Changing an antibody against a bacterial transcriptional regulator

The target is the anaerobic benzoate catabolism transcriptional regulator.

Target sequence: MARVTALQHFGTVIRERREELRLTQEELAGQTGFDRTYISLIERGRRNLSLLNICKFAVALRTTPSALLKGVPYGADSD

Starting antibody Fv, numbered sequentially along each chain: VH: QVQLVESGGGVVQPGRSLRLSCAASGFTFSRYDMHWVRQAPGKGLEWVAVMAYFGFIKDYVDSVKGRFTISRDNSKNTLYLQMNRLRAEDTAVYYCARNAHEVTDEMPKLSELGMDVWGQGTTVTVSS VL: DIQMTQSPSSLSASVGDRVTITCRASQGRDSPVGWYQQKPGKAPKRLIYANSKLESGVPSRFSGSGSGTEFTLTISSVQPEDFVTYYCLQVGVNRRTFGGGTKVEIK

In silico complex, binder last:
Amino acid sequence: MARVTALQHFGTVIRERREELRLTQEELAGQTGFDRTYISLIERGRRNLSLLNICKFAVALRTTPSALLKGVPYGADSD
Amino acid sequence: QVQLVESGGGVVQPGRSLRLSCAASGFTFSRYDMHWVRQAPGKGLEWVAVMAYFGFIKDYVDSVKGRFTISRDNSKNTLYLQMNRLRAEDTAVYYCARNAHEVTDEMPKLSELGMDVWGQGTTVTVSS
Amino acid sequence: DIQMTQSPSSLSASVGDRVTITCRASQGRDSPVGWYQQKPGKAPKRLIYANSKLESGVPSRFSGSGSGTEFTLTISSVQPEDFVTYYCLQVGVNRRTFGGGTKVEIK
């Protein structure tokens, strides 16, 4: 079974929530102040991010940082 | 009991400013997005602005962009609308409305959003 | 921006009639719609959310349907207190877009 990294899991949560809210990556960029490219990298699990940026995502996605981090693998993240 | 009470309406000349307030009680104000909606005399409802439950996410109907500023003070359970450069067409009853979604560790569907609690409104009249 | 075209703008009915009000969205994003009732001099009241879900305390004669770009509110048997104005509302994460309203008048 292939491991899902913390960043891959988080990126999937962000993408799924954004799509549920009917937001494009460009619209989410406008809400958060991030570049669309940064959002694309986060959603694909290719960019680490700060706690403060997680909070900005939570506000724009109308949820909490704890909800966005639910189920994040922490003991399997080796690389 | 969940309640929203608007205040700050009045009669003003064109070009002047007013600041509306909406006092919230009976719910955790800091977990809800809040809206302003207006209704000109004899006309339909028009959404004016939203402010997210936290942070600085705001949006406005095009006709008020650059003139109106929505803000909130979560420590006072109060939503505000600063209205600058008022025009005759801004004459309306202004309602404060609560978004139907409480922000929690649950992620509700878009379909659960809306405006479930409304104040009684405050009247703004802009006339020469 | 999405525009919501609500029709008719007014209609006349007798007590007991079936009344249908329609809203059409300008874009087919399948955004959810709510329905609101407003009595003269009062704040609006939500009747329907999520296209078809009845708000608590709202009589079962009210129902909503639709998806995509076309949505309806139906009153199966109009009562005296129902001769007021109705609005549809398209719901996005930030924006809310009202239809123009429908005044239901007694014949």

Every structure and effect on binding described here comes from computation, not from measurement.

What happens with light V93T, where the valine rests against target Leu21, Leu23 and Arg62?

Result: By the model, this variant is less likely to bind than the starting design, which stays the reference. No reliable structure emerges, but threonine's hydroxyl probably suits the two leucines poorly.

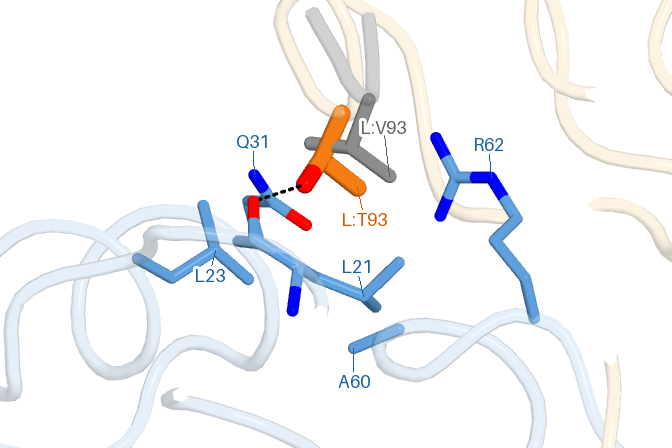
Light V93T, with the old side chain gray, the new one orange, and target residues including Leu21, Leu23 and Arg62 blue. Only one of the repeated predictions is pictured each time, with dashes for its possible hydrogen bonds; some don't hold up in repeat predictions, and the text doesn't count them.

What about heavy Y53W with light D30E? The tyrosine contacts target Val59 and hydrogen-bonds to the Thr63 backbone, while the aspartate's backbone bonds to target Arg22.

Result: Predicted binding is less likely, and the antibody's placement is uncertain. Either larger side chain could crowd its site.

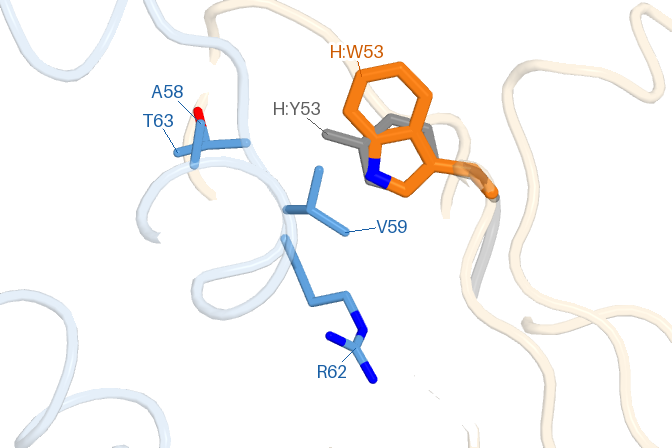
Heavy Y53W beside target Val59, Arg62 and Thr63.

How does heavy Y53M fare with heavy T104S? This replaces the same tyrosine and a threonine that grazes target Thr63 and Thr64.

Result: The model rates the pair less likely to bind and offers no dependable structure. Losing tyrosine's ring and hydroxyl is a plausible cause, though the serine may contribute.

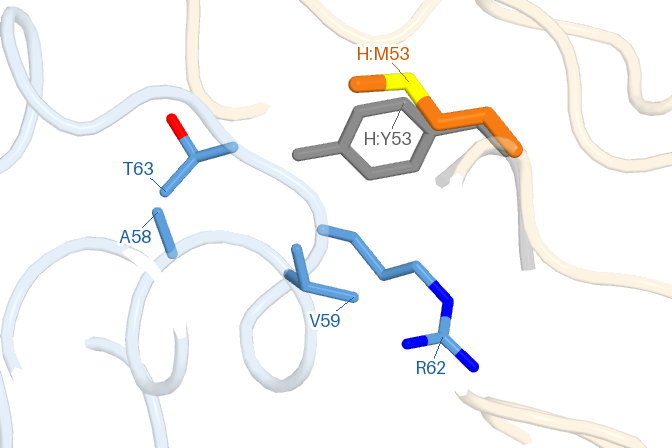
Heavy Y53M near target Val59, Arg62 and Thr63.

What does light S31L do, at a serine that only brushes target Arg22?

Result: The variant is more likely to bind, by the model, and becomes the reference. Light Leu31 and Asp30 now lie against target Arg22, although heavy Leu110 and light Arg29 lose backbone hydrogen bonds to target Glu20 and Arg22, respectively. Covering the hydrocarbon stem of the target arginine may outweigh those losses.

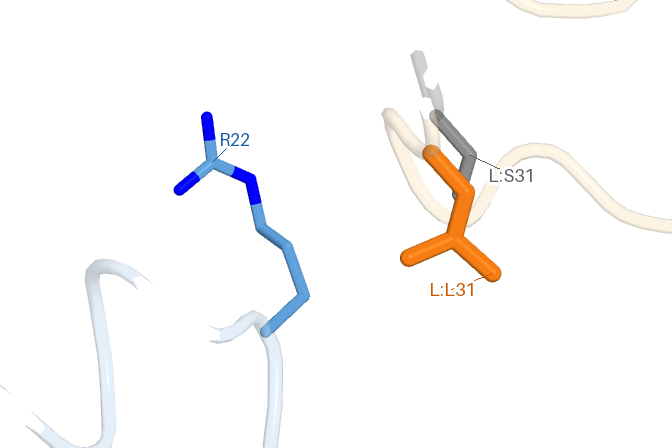
Light S31L beside target Arg22.

What if heavy Y53I is paired with light V93T? The tyrosine meets target Val59, Arg62 and Thr63, and the valine meets target Leu21, Leu23 and Arg62.

Result: Binding is computed to be far less likely, with no trustworthy arrangement of the complex. V93T is unfavorable alone, and removing the tyrosine may weaken a second site.

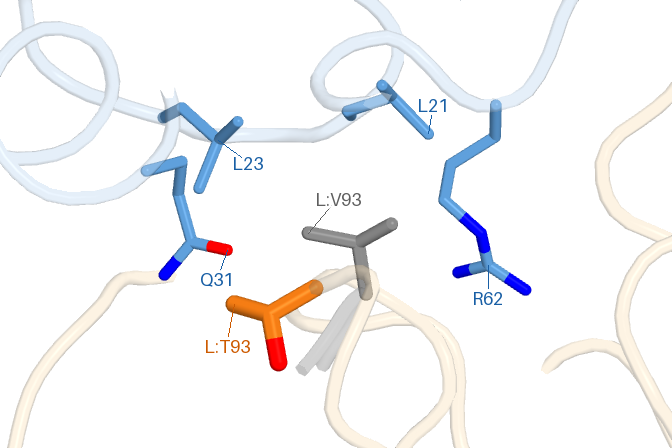
Light V93T among target Leu21, Leu23, Gln31 and Arg62.

What follows from heavy E106D, which shortens a glutamate in marginal contact with target Thr63?

Result: The model finds it about as likely to bind, and the reference stays. The aspartate makes no lasting target contact, so side-chain length seems to matter little here.

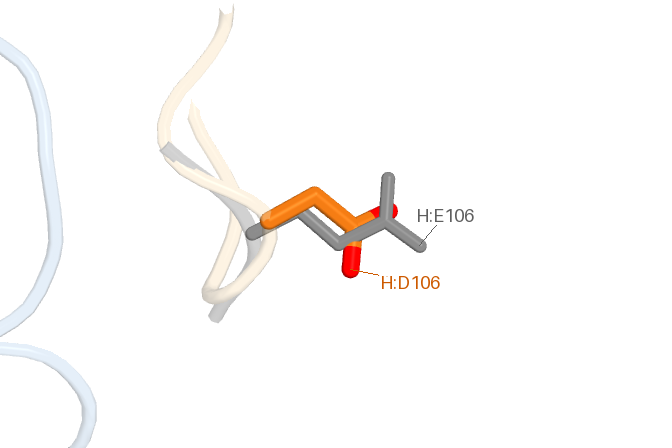
Heavy E106D, with no target residue close enough to draw.

How do heavy F54L and light V93S fare together? The phenylalanine lies against target Val59, and the valine against target Leu21, Leu23 and Arg62.

Result: This variant is far less likely to bind in the prediction, which cannot settle on a structure. Serine, like threonine, would put a polar group beside the leucines, but the missing phenylalanine ring may also matter.

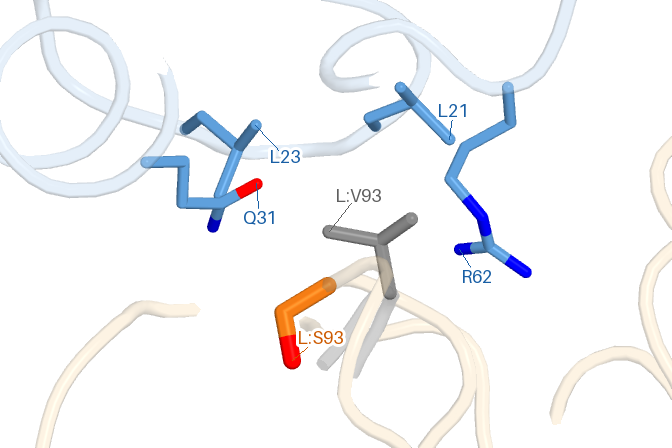
Light V93S among target Leu21, Leu23, Gln31 and Arg62.

What comes of heavy V103I with heavy D105N? The valine contacts target Arg62 and Thr63, and the aspartate hydrogen-bonds to target Thr64 and Ser66.

Result: Modelled binding becomes more likely, and both changes join the reference. The new residues keep the same partners, so the contacts do not explain the gain. Isoleucine may fill the space better, or a neutral amide may be easier to bury than a charge.

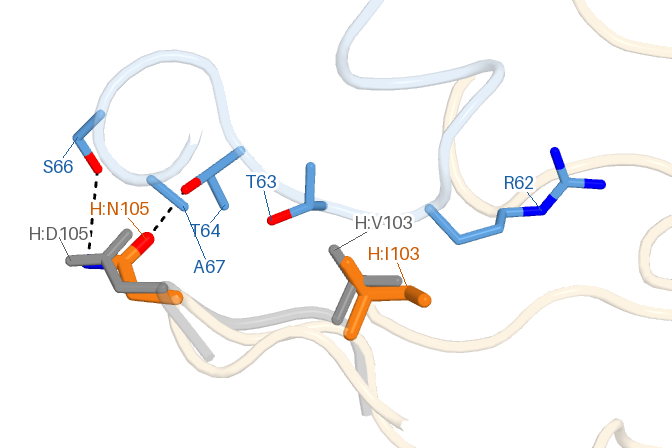
Heavy V103I and D105N beside target Arg62, Thr63, Thr64 and Ser66.

What is the effect of light R29H? The arginine forms a salt bridge with target Glu27 and a hydrogen bond to the target Arg22 backbone.

Result: The variant is less likely to bind, by the model. Histidine only skims target Arg22 and makes neither bond, probably because it is shorter and mostly uncharged.

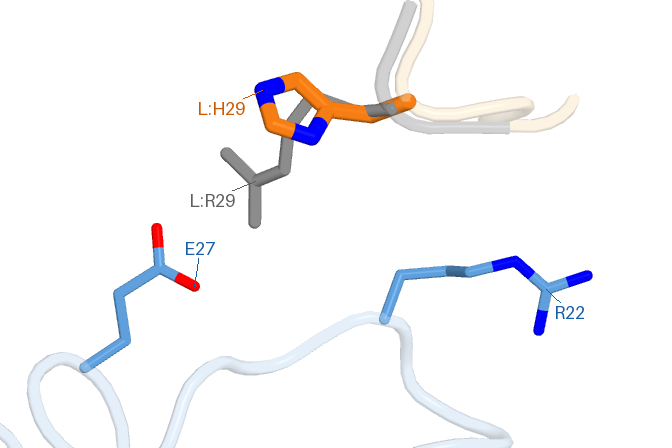
Light R29H near target Arg22 and Glu27.

What happens when heavy E106D accompanies heavy M107F? The glutamate now has no persistent target contact, while the methionine nestles among target Arg17, Thr63, Ala67 and Leu68.

Result: The model judges binding more likely, and both changes are carried forward. Heavy Phe107 meets the same target residues, and the heavy Asp106 backbone bonds to target Thr63. Since E106D alone is neutral in an earlier reference, a ring filling this site more fully is a plausible reason, but M107F is not tested alone.

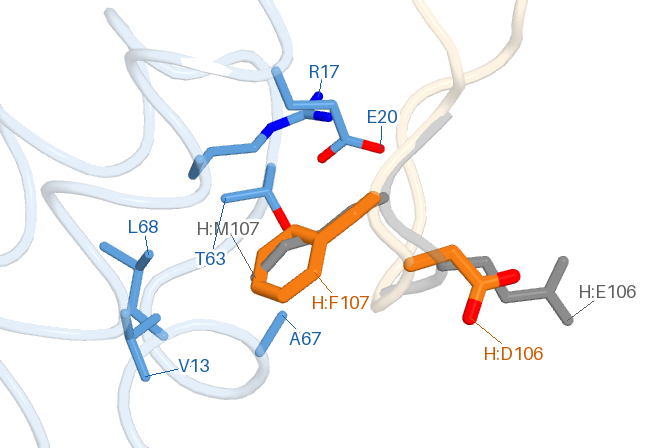
Heavy E106D and M107F with target Arg17, Thr63, Ala67 and Leu68.

What about heavy I103E, where the isoleucine sits against target Arg62 and Thr63?

Result: Predicted binding is far less likely, and no reliable complex is found. Despite the nearby arginine, this position seems to favor nonpolar contact, and burying a carboxylate would be costly.

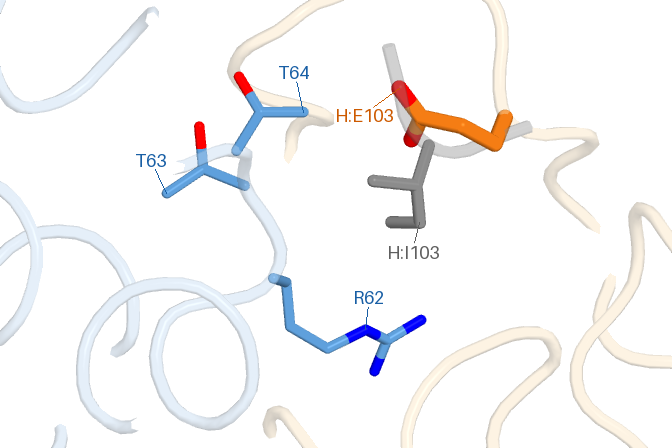
Heavy I103E beside target Arg62, Thr63 and Thr64.

How does heavy I57L fare, at an isoleucine touching target Gln31, Val59 and Ala60?

Result: By the model, binding is about equally likely, so the reference keeps isoleucine. Leucine reaches the same residues, though heavy Asn105 loses some contact with target Thr64. Either branched shape apparently fits.

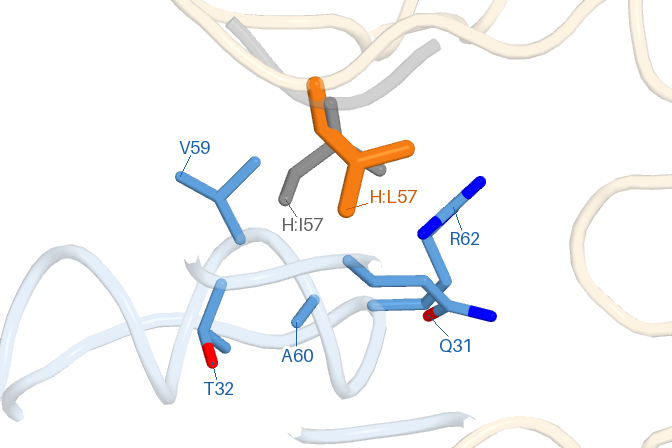
Heavy I57L near target Gln31, Val59 and Ala60.

What does heavy Y53D do alone, replacing the tyrosine that meets target Val59 and bonds to the Thr63 backbone?

Result: The model makes binding far less likely. Aspartate still touches Val59 but loses the hydrogen bond, and heavy Phe56 trades contact with target Lys56 for Val59. Tyrosine's ring probably holds its hydroxyl at a reach that none of the tried replacements reproduces.

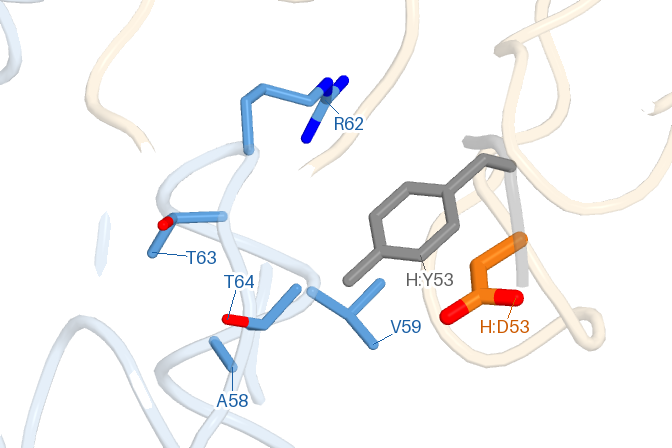
Heavy Y53D beside target Val59, Arg62 and Thr63.

What if heavy I103V is combined with light R29I? The isoleucine contacts target Arg62 and Thr63, and the arginine bonds to target Glu27 and the Arg22 backbone.

Result: The pair is far less likely to bind, by the model. Heavy Val103 keeps its partners and heavy Pro108 gains contact with target Arg62, but light Ile29 has no stable partner and light Asp30 loses a salt bridge to target Arg22. The lost charge pairs probably matter, in line with R29H, though the smaller valine may add to the cost.

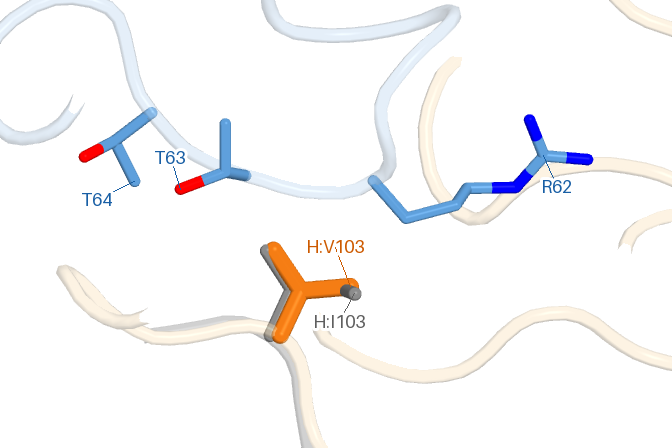
Heavy I103V beside target Arg62, Thr63 and Thr64.

What follows from heavy S111G with light R96Q, where neither old residue consistently touches the target?

Result: Computed binding is more likely, and this variant becomes the reference. Neither new residue holds a target contact, but the light Val93 backbone gains a hydrogen bond to target Arg62. The effect appears indirect, perhaps through loop shape, and cannot be assigned to either change.

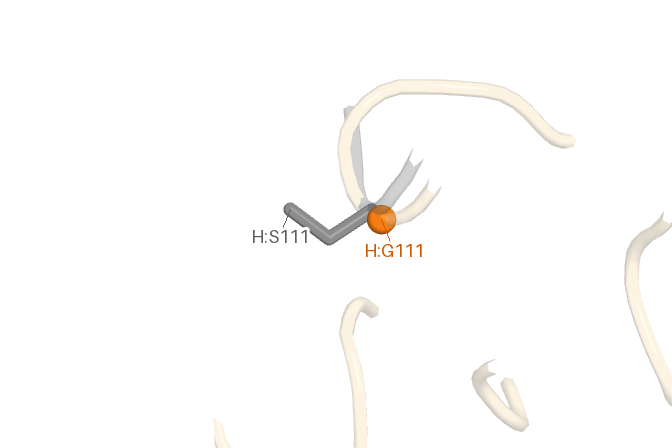
Heavy S111G, with no target residue near enough to show.

How does heavy A52P fare with heavy N105F? The alanine lightly touches target Val59 and Arg62, and the asparagine hydrogen-bonds to target Thr64 and Ser66.

Result: In the model, binding is far less likely. Heavy Pro52 contacts target Arg62, and heavy Phe105 leans on target Ser66 without either hydrogen bond. The heavy Thr104 backbone gains a bond to target Thr64, while light Asp30 and Asn94 lose close packing with target Arg22 and Gln31, respectively. The missing amide, a loop strained by proline, or both may be responsible.

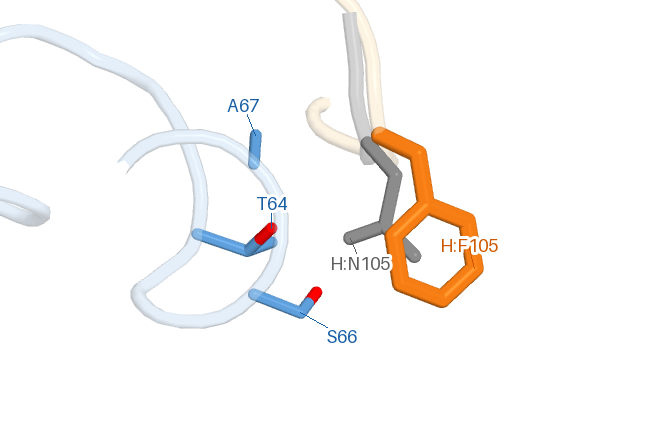
Heavy N105F beside target Thr64, Ser66 and Ala67.

The best design carries heavy V103I, D105N, E106D, M107F and S111G with light S31L and R96Q. By the model, it is far more likely to bind than the start, and its interface is predicted with confidence.

Final sequence: VH: QVQLVESGGGVVQPGRSLRLSCAASGFTFSRYDMHWVRQAPGKGLEWVAVMAYFGFIKDYVDSVKGRFTISRDNSKNTLYLQMNRLRAEDTAVYYCARNAHEITNDFPKLGELGMDVWGQGTTVTVSS VL: DIQMTQSPSSLSASVGDRVTITCRASQGRDLPVGWYQQKPGKAPKRLIYANSKLESGVPSRFSGSGSGTEFTLTISSVQPEDFVTYYCLQVGVNRQTFGGGTKVEIK

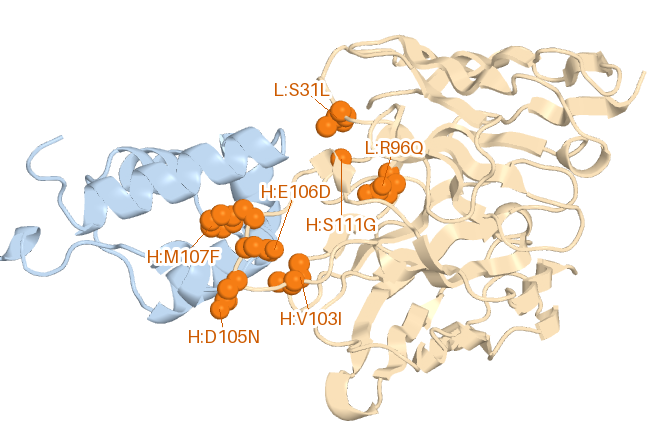
The whole final complex, with the target pale blue, the antibody pale orange and the changed side chains as orange spheres.

The predictions favor a binder that surrounds two target arginines with both polar and nonpolar groups. Target Arg62 takes a salt bridge from heavy Asp33, a hydrogen bond from light Asn94, and branched nonpolar contact from heavy Ile103 and light Val93. Target Arg22 pairs with light Asp30 and is covered by light Leu31 and heavy Leu110.

Around these, the predictions favor tyrosine at heavy 53 to reach the target Thr63 backbone, with heavy Phe54 and isoleucine or leucine at heavy 57 covering target Val59. They also favor a small hydrogen-bonding side chain at heavy 105, a large hydrophobic one at heavy 107, and a long positive one at light 29 for target Glu27. They argue against hydroxyl groups at light 93, a negative charge at heavy 103, replacing heavy Tyr53 or light Arg29, and pairing proline at heavy 52 with phenylalanine at heavy 105.